Scientist: The target is a 3-hydroxymyristoyl/3-hydroxydecanoyl-(acyl carrier protein) dehydratase from Owenweeksia hongkongensis: MTPLVSSKNITRYIPQKAPIIMVGELMSNDENQTVSRLNIEAKNIFCTDGLFMEPGLIENIAQTAALRMGYTASQKEGNEKAPKGFIGAVSKLKVHGFPKIGDTLETTVDIKNEIFGIILIQGTSRVNGEVMAECEMKIFVEDE

The starting minibinder has 64 residues: DIDEAKKIFAKAKRKAKKKKFSKEDKLDLLAELFIFFSKGATEEEFIKLYLKAYNEIRQKFEKQ

Folding the sequences together gives this model.
């Protein structure tokens, strides 16, 4: 499956840089859903004892949402910059397992609601179809 | 700012020292730390503080 954005180009769409960047590729982006992939490498700052831990799982979901906003903005006429946003809330956080080094983490961000600069998303990350983490996030977007 | 970050991380450390510290307590603290981290995600000082706080929380949970 060919990504919409390869790992070499991902930094064009998000503000994070190495070693803080926690998304590898953009796989798909449509009206209600964004899918990213991340290969889990031993050098990853959130890996401990061969496992990708909770801070990485949370950051990966958040950066998938940021990737959505950056990519969507780039596809508009005039090469618009992504609006600035920040995470105002994380709720219903559950961790069911930890990816291992060598795994590919696939993360889905579903848009649940969007009202007046507040975006509610559901994030879910999986390895081989098995859910690793899930949560809701409220993203506050600055238009001005 | 960095001083506010230190206060939030100190609060997380105190919560992690409770006699009983559940998996849900750990996840709640990590979510709180994440919200703070997201405001300074590109700054090396903030990522260092986040990782330190996370490692202290994890070690406490594992030693229970």
């Amino acid at each position: 499956m060919t990504p919409l954005v390869s790992s070499k180009n991902i930094t064009r769409y998000i503000p994070q840089k190495a070693p803080i960047i926690m998304v590898g590729e953009l796989m798909s982006n449509d009206e209600n859903q964004t899918v990213s992939r991340l290969n889990i490498e031993a050098k990853n700052i959130f890996c401990t004892d061969g496992l990708f831990m909770e801070p990485g799982l949370i950051e990966n979901i958040a950066q998938t949402a940021a990737l959505r906003m950056g990519y969507t903005a780039s596809q508009k006429e005039g090469n618009e910059k992504a609006p600035k946003g920040f995470i105002g809330a994380v709720s219903k956080l559950k961790v069911h397992g930890f990816p291992k080094i060598g795994d590919t983490l696939e993360t889905t961000v579903d848009i649940k609601n969007e009202i007046f600069g507040i975006i509610l998303i559901q994030g879910t990350s999986r390895v081989n179809g098995e859910v690793m983490a899930e949560c809701e996030m409220k993203i506050f977007v600055e238009d001005e | 700012d960095i001083d506010e970050a230190k206060k939030i991380f100190a609060k997380a450390k105190r919560k992690a020292k409770k006699k009983k510290f559940s998996k849900e307590d750990k996840l709640d603290l990590l979510a709180e730390l994440f919200i703070f981290f997201s405001k300074g995600a590109t700054e090396e000082e903030f990522i260092k503080l986040y990782l330190k706080a996370y490692n202290e929380i994890r070690q406490k949970f594992e030693k229970q």

Where does it sit?

Colleague: Its second and third helices cover a largely hydrophobic site: the target's helical residues from Glu54 to Ala62, its strand from Phe86 to Val90, and nearby loops. All structures and outcomes here are computed predictions, not laboratory measurements.

Scientist: Take leucine 27 to methionine and phenylalanine 34 to methionine, in helix 2. Leu27 touches target Leu93 and Val95, while Phe34 nestles among target Ile58, Glu59, Ala62, Ile87 and Val90.

Colleague: The pair is expected to reduce affinity. No reliable placement emerges, but flexible methionines may fill these spots poorly.

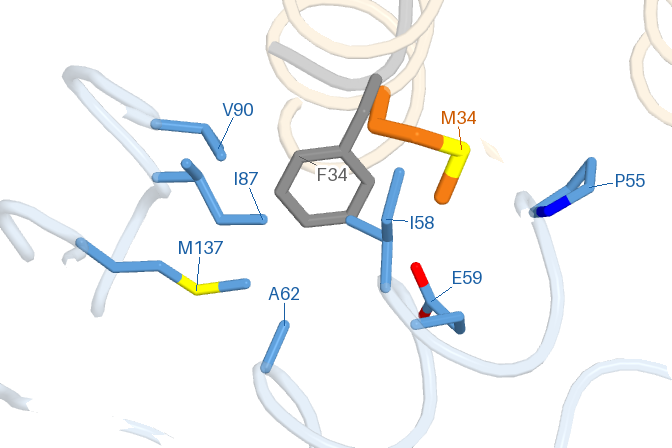
Phenylalanine 34 to methionine near target Ile58 and Ile87, with the old side chain gray, the new orange and target residues blue. In every panel, a dashed line is a polar contact in that particular model; the text follows the consensus of the predictions, so the two can differ.

Scientist: What about leucine 27 to phenylalanine, leucine 30 to histidine, serine 38 to threonine and isoleucine 47 to valine? The originals touch target Leu93, Glu54, Ile87 and Ile20, respectively.

Colleague: Expect greatly reduced affinity. The binder's position becomes uncertain, so no single substitution can be blamed.

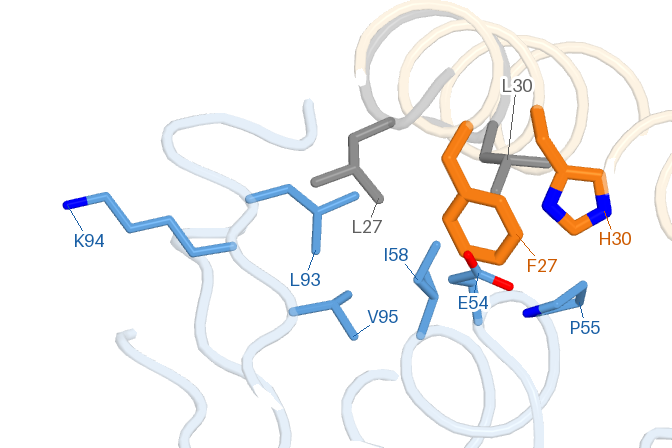
Leucine 27 to phenylalanine and leucine 30 to histidine, overlaid on the earlier pose near target Glu54 and Leu93.

Scientist: And alanine 31 to valine, phenylalanine 34 to isoleucine, serine 38 to phenylalanine and isoleucine 47 to leucine? Ala31 lies against target Val90.

Colleague: This mutant is expected to reduce affinity. It has no dependable pose, though crowding or losing the ring at 34 could matter.

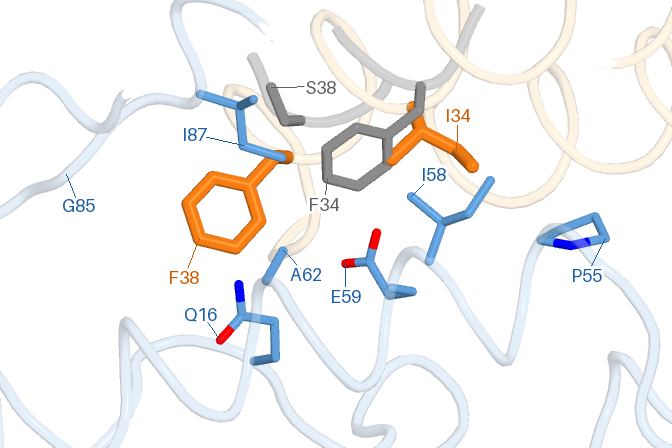
Phenylalanine 34 to isoleucine and serine 38 to phenylalanine, near target Ile58 and Ile87.

Scientist: Consider isoleucine 2 to leucine, aspartate 3 to glutamate, leucine 27 to asparagine and phenylalanine 34 to tyrosine. The first two, in helix 1, lack steady target contacts.

Colleague: Predicted affinity is about unchanged, so the start remains the running best. Asn27 touches target Leu93, and binder Glu43 reaches target Ile20. Tyr34 hydrogen-bonds to target Glu59 but leaves Ala62, Ile87 and Val90, so gains and losses may cancel.

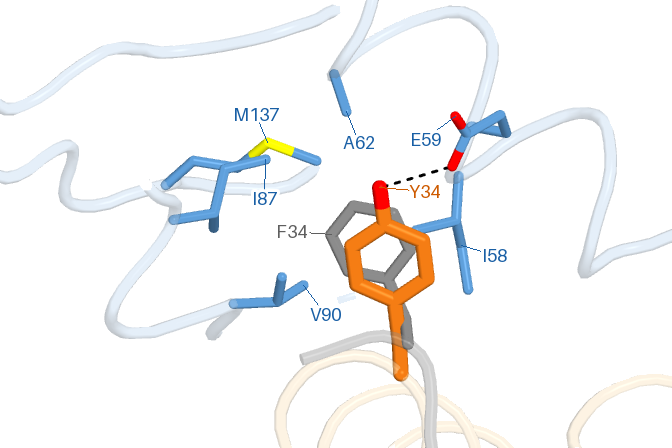
Phenylalanine 34 to tyrosine, near target Ile58 and Glu59.

Scientist: Suppose leucine 27 to asparagine comes with threonine 42 to alanine, at a loop position grazing target Ile20?

Colleague: That is expected to enhance affinity greatly, and becomes the running best. Asn27 now hydrogen-bonds to the backbone of target Leu93, which a leucine side chain cannot do. Binder Ala42 and Phe37 replace Ile47 against target Ile20. Either change could contribute, though Asn27 brings no net gain in the previous mutant, where that bond is absent.

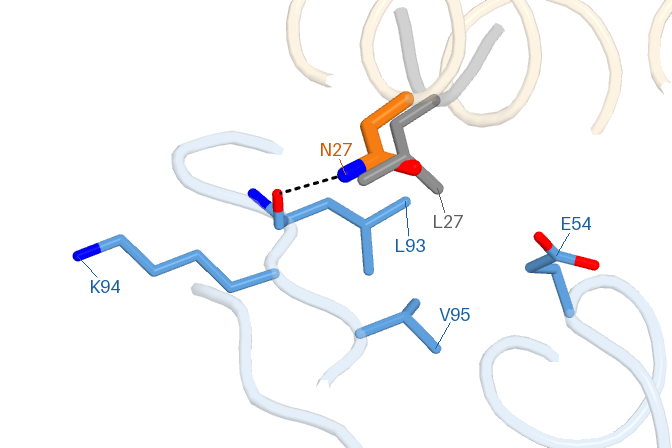
Leucine 27 to asparagine, near target Leu93 and Val95.

Scientist: From there, what of lysine 23 to proline, alanine 31 to methionine, phenylalanine 34 to isoleucine and arginine 58 to glycine? Lys23 hydrogen-bonds to target Val95's backbone, and Arg58 brushes target Thr48 and Met53.

Colleague: A large reduction in affinity is expected. The pose is unresolved, but proline cannot donate that bond, and both proline and glycine can destabilize helices.

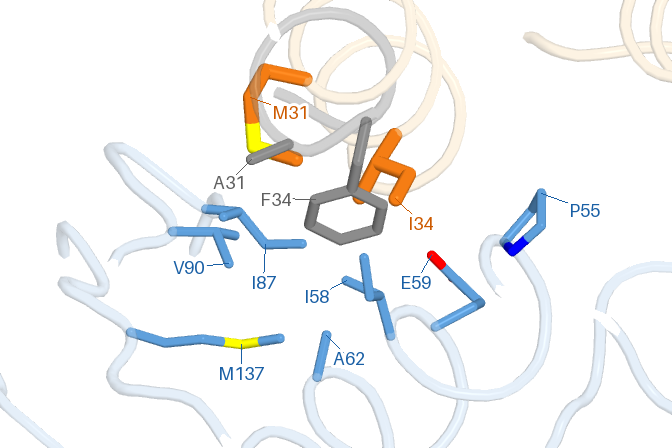
Phenylalanine 34 to isoleucine and alanine 31 to methionine, near target Ile58 and Val90.

Scientist: In helix 3, how about leucine 51 to glycine and arginine 58 to asparagine? Leu51 rests on target Phe46.

Colleague: They are expected to reduce affinity sharply. The binder shifts, Gly51 only skims target Phe116, Lys23 loses its backbone bond, and binder Ile35 leaves target Ile87 and Val90. Leucine's bulk may help hold the binder in register.

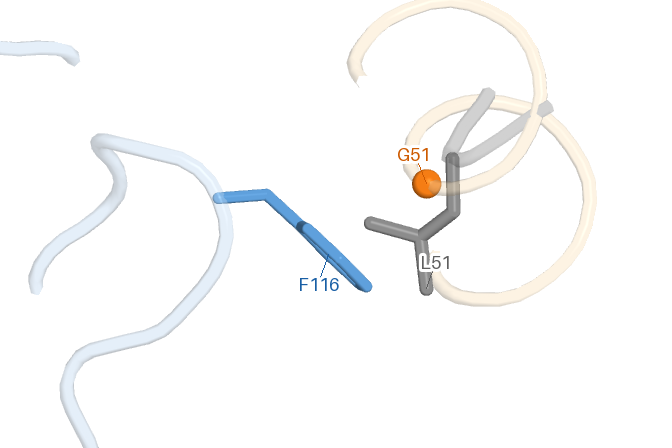
Leucine 51 to glycine near target Phe116, with the old binder overlaid on the new pose.

Scientist: Take alanine 31 to serine, phenylalanine 34 to tryptophan, isoleucine 35 to valine and lysine 39 to glutamine. Ile35 covers target Ile87, Ala89 and Val90, while Lys39 has no steady partner.

Colleague: Together they are expected to enhance affinity, and all carry forward. Trp34 keeps phenylalanine's contacts and hydrogen-bonds to target Glu59. Ser31 stays on target Val90, Val35 spans target Gly88 to Val90, and Gln39 remains free. Binder Leu51 gains target Pro55, while Ala42 loses target Ile20. Tryptophan's combination of broad ring and donor plausibly helps, though its effect isn't isolated.

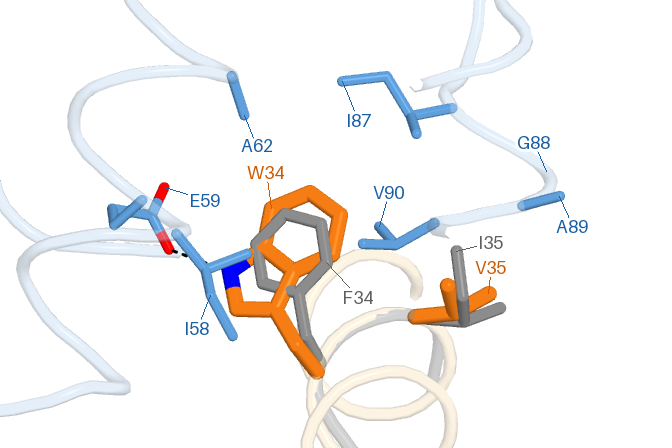
Phenylalanine 34 to tryptophan and isoleucine 35 to valine, near target Glu59 and Ala89.

Scientist: What about leucine 30 to tyrosine and leucine 51 to methionine? Leu30 meets target Glu54, and Leu51 target Phe46 and Pro55.

Colleague: Expected affinity falls steeply. Both replacements keep those partners, but Lys23 loses its bond and Trp34 trades target Ala62 and Val90 for Phe46. Despite added contacts with target Pro19 and Ile20, the binder seems less well seated.

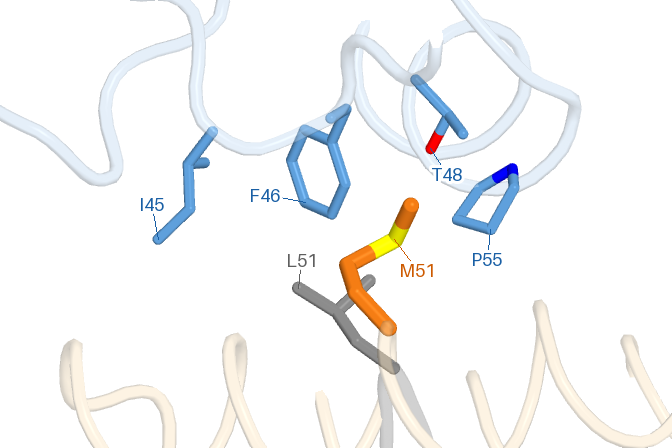
Leucine 51 to methionine, near target Phe46 and Pro55.

Scientist: And phenylalanine 36 to alanine in helix 2, with glutamate 43 to threonine in the loop? Neither original steadily touches the target.

Colleague: This mutant is expected to enhance affinity and becomes the running best. The new residues also lack steady contacts, but binder Ala42 regains target Ile20 and binder Ile47 reaches target Ile45, suggesting an indirect adjustment around the loop.

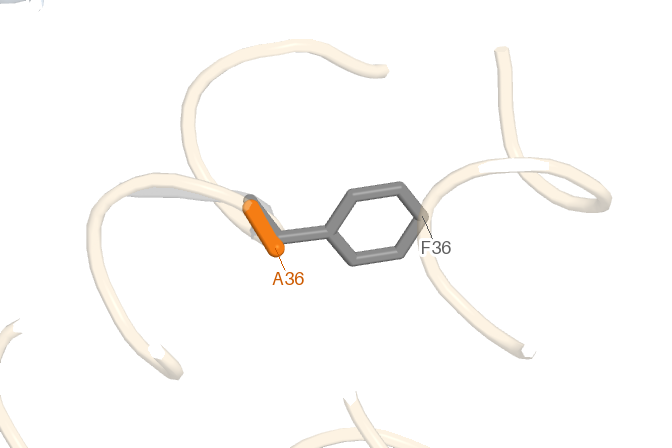
Phenylalanine 36 to alanine, with no target residue close enough to draw.

Scientist: Consider asparagine 27 to leucine, phenylalanine 37 to leucine, alanine 42 to glutamate and tyrosine 50 to leucine. Asn27 bonds to target Leu93, Phe37 and Ala42 meet target Ile20, and Tyr50 covers target Phe46 and Pro55.

Colleague: They are expected to reduce affinity markedly. No trustworthy pose results, but losing a hydrogen bond and aromatic surface while putting charge beside Ile20 could all hurt.

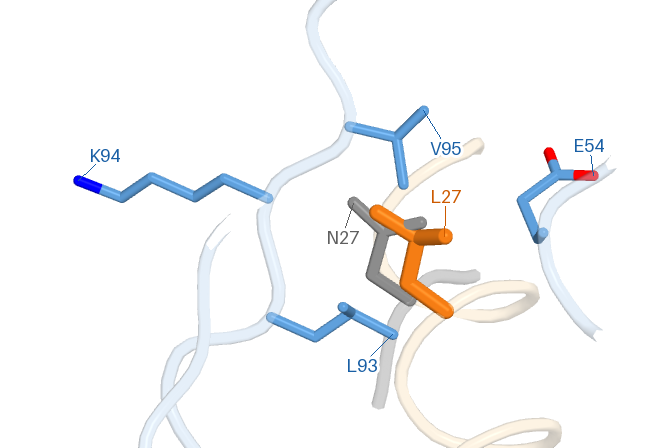
Asparagine 27 to leucine, near target Leu93 and Val95.

Scientist: How about asparagine 55 to phenylalanine and glutamate 62 to alanine, helix 3 positions without steady target partners?

Colleague: Reduced affinity is expected. Phe55 reaches target Thr48 and binder Ala62 stays free, which doesn't explain the decline.

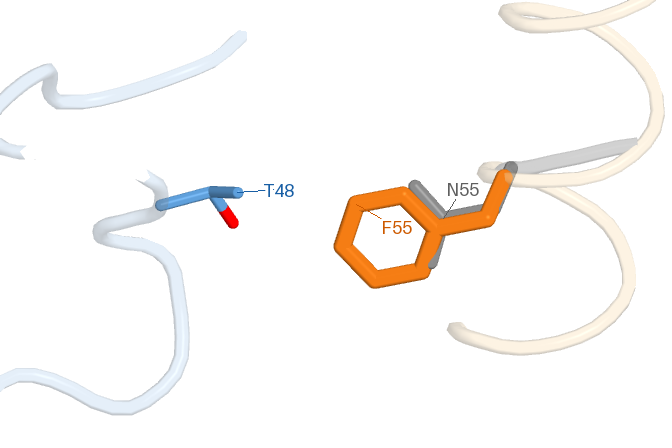
Asparagine 55 to phenylalanine, near target Thr48.

Scientist: And aspartate 3 to glutamate with phenylalanine 21 to lysine, in a loop? Neither has a lasting target contact.

Colleague: That is expected to reduce affinity. Both remain off the interface, so perhaps Phe21 supports the binder's own fold.

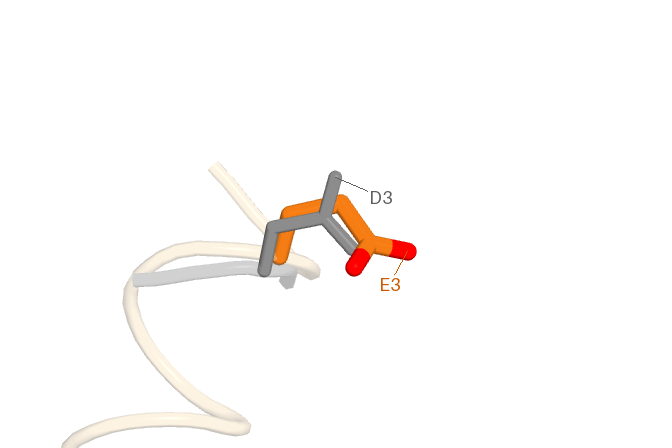
Aspartate 3 to glutamate, with no target residue close enough to draw.

Scientist: Take serine 31 to alanine and phenylalanine 46 to isoleucine. Ser31 touches target Val90, while the binder's own Phe46 has no steady target contact.

Colleague: Predicted affinity drops. Ala31 adds target Leu93, but Asn27 loses its backbone bond, Val35 leaves target Gly88, and Ala42 leaves target Ile20. Either substitution might nudge the helices.

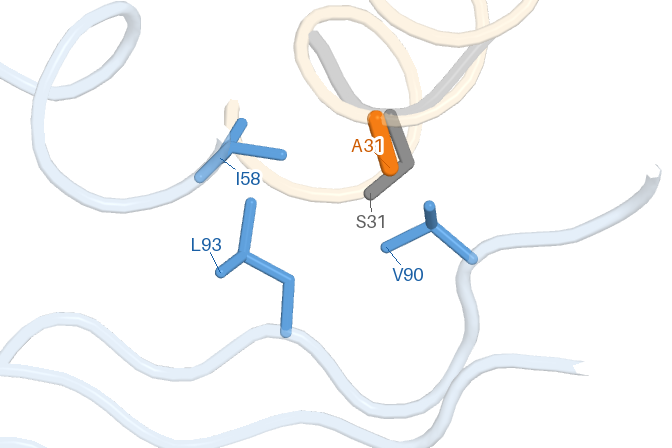
Serine 31 to alanine, near target Val90 and Leu93.

Scientist: What of serine 31 to leucine and tyrosine 50 to asparagine, facing target Val90 and Pro55, respectively?

Colleague: The pair is expected to reduce affinity greatly. With the placement unclear, crowding at 31 and lost ring packing at 50 are only possibilities.

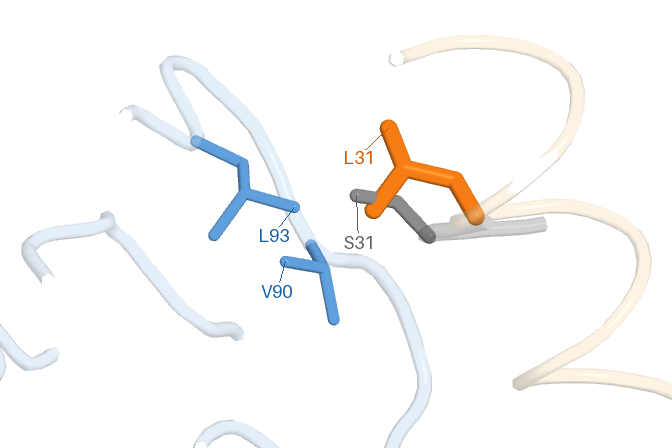
Serine 31 to leucine, near target Val90 and Leu93.

Scientist: Suppose tyrosine 50 to asparagine comes instead with phenylalanine 37 to leucine, beside target Ile20?

Colleague: Again, expect much lower affinity, with no settled pose. Every mutant replacing Tyr50 fares badly, suggesting its ring matters, although it never changes alone.

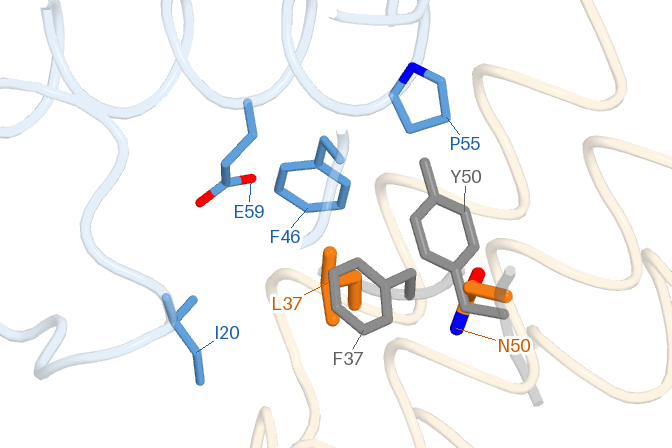
Phenylalanine 37 to leucine and tyrosine 50 to asparagine, near target Ile20, Phe46 and Pro55.

Scientist: And leucine 30 to isoleucine with tryptophan 34 to tyrosine? Leu30 touches target Glu54, and Trp34 bonds to target Glu59.

Colleague: Affinity is expected to hold about level, and the running best stands. Ile30 and Tyr34 preserve those interactions, which may explain the tolerance. Tyr34 lacks the contact with target Val90 and Tyr50 leaves target Phe46, while Gln39 gains target Phe86.

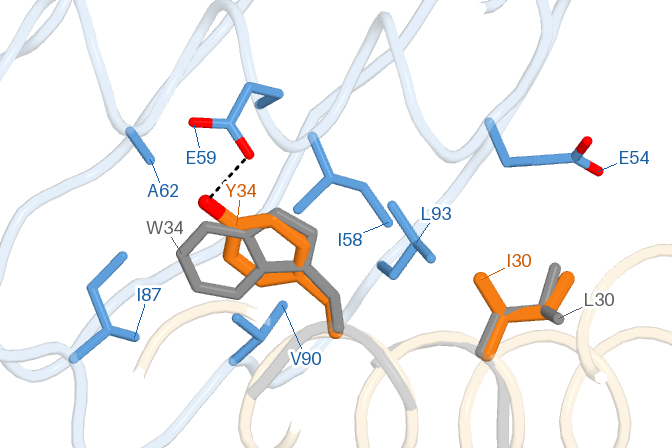
Tryptophan 34 to tyrosine and leucine 30 to isoleucine, near target Glu54 and Glu59.

Scientist: Which design is best overall?

Colleague: The one carrying Asn27, Ser31, Trp34, Val35, Ala36, Gln39, Ala42 and Thr43, with a confidently modelled interface and far higher predicted affinity than the start: DIDEAKKIFAKAKRKAKKKKFSKEDKNDLLSELWVAFSQGAATEEFIKLYLKAYNEIRQKFEKQ

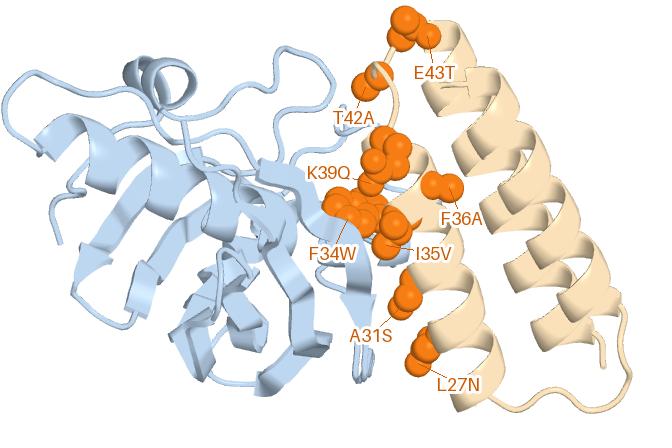
The final complex, with the target pale blue, the binder pale orange and side chains differing from the start as orange spheres.

Scientist: So what does this target want?

Colleague: In helix 2, the predictions favor an aromatic hydrogen-bond donor at 34, reaching target Glu59 amid hydrophobic neighbours. Around it they favor small Ser31 and compact Val35 against the target strand, donors Lys23 and Asn27 for the target backbone, and an aliphatic residue at 30 beside Lys26's salt bridge to target Glu54.

Further along, they favor nonpolar Phe37 and Ala42 on target Ile20, Ile47 on target Ile45, Tyr50 and Leu51 over target Phe46 and Pro55, and Tyr54 hydrogen-bonding to target Glu54. Allowing for the grouped substitutions, they disfavor bulk at 31, losing the rings at 34, 37 or 50, and proline or glycine in the contacting helices.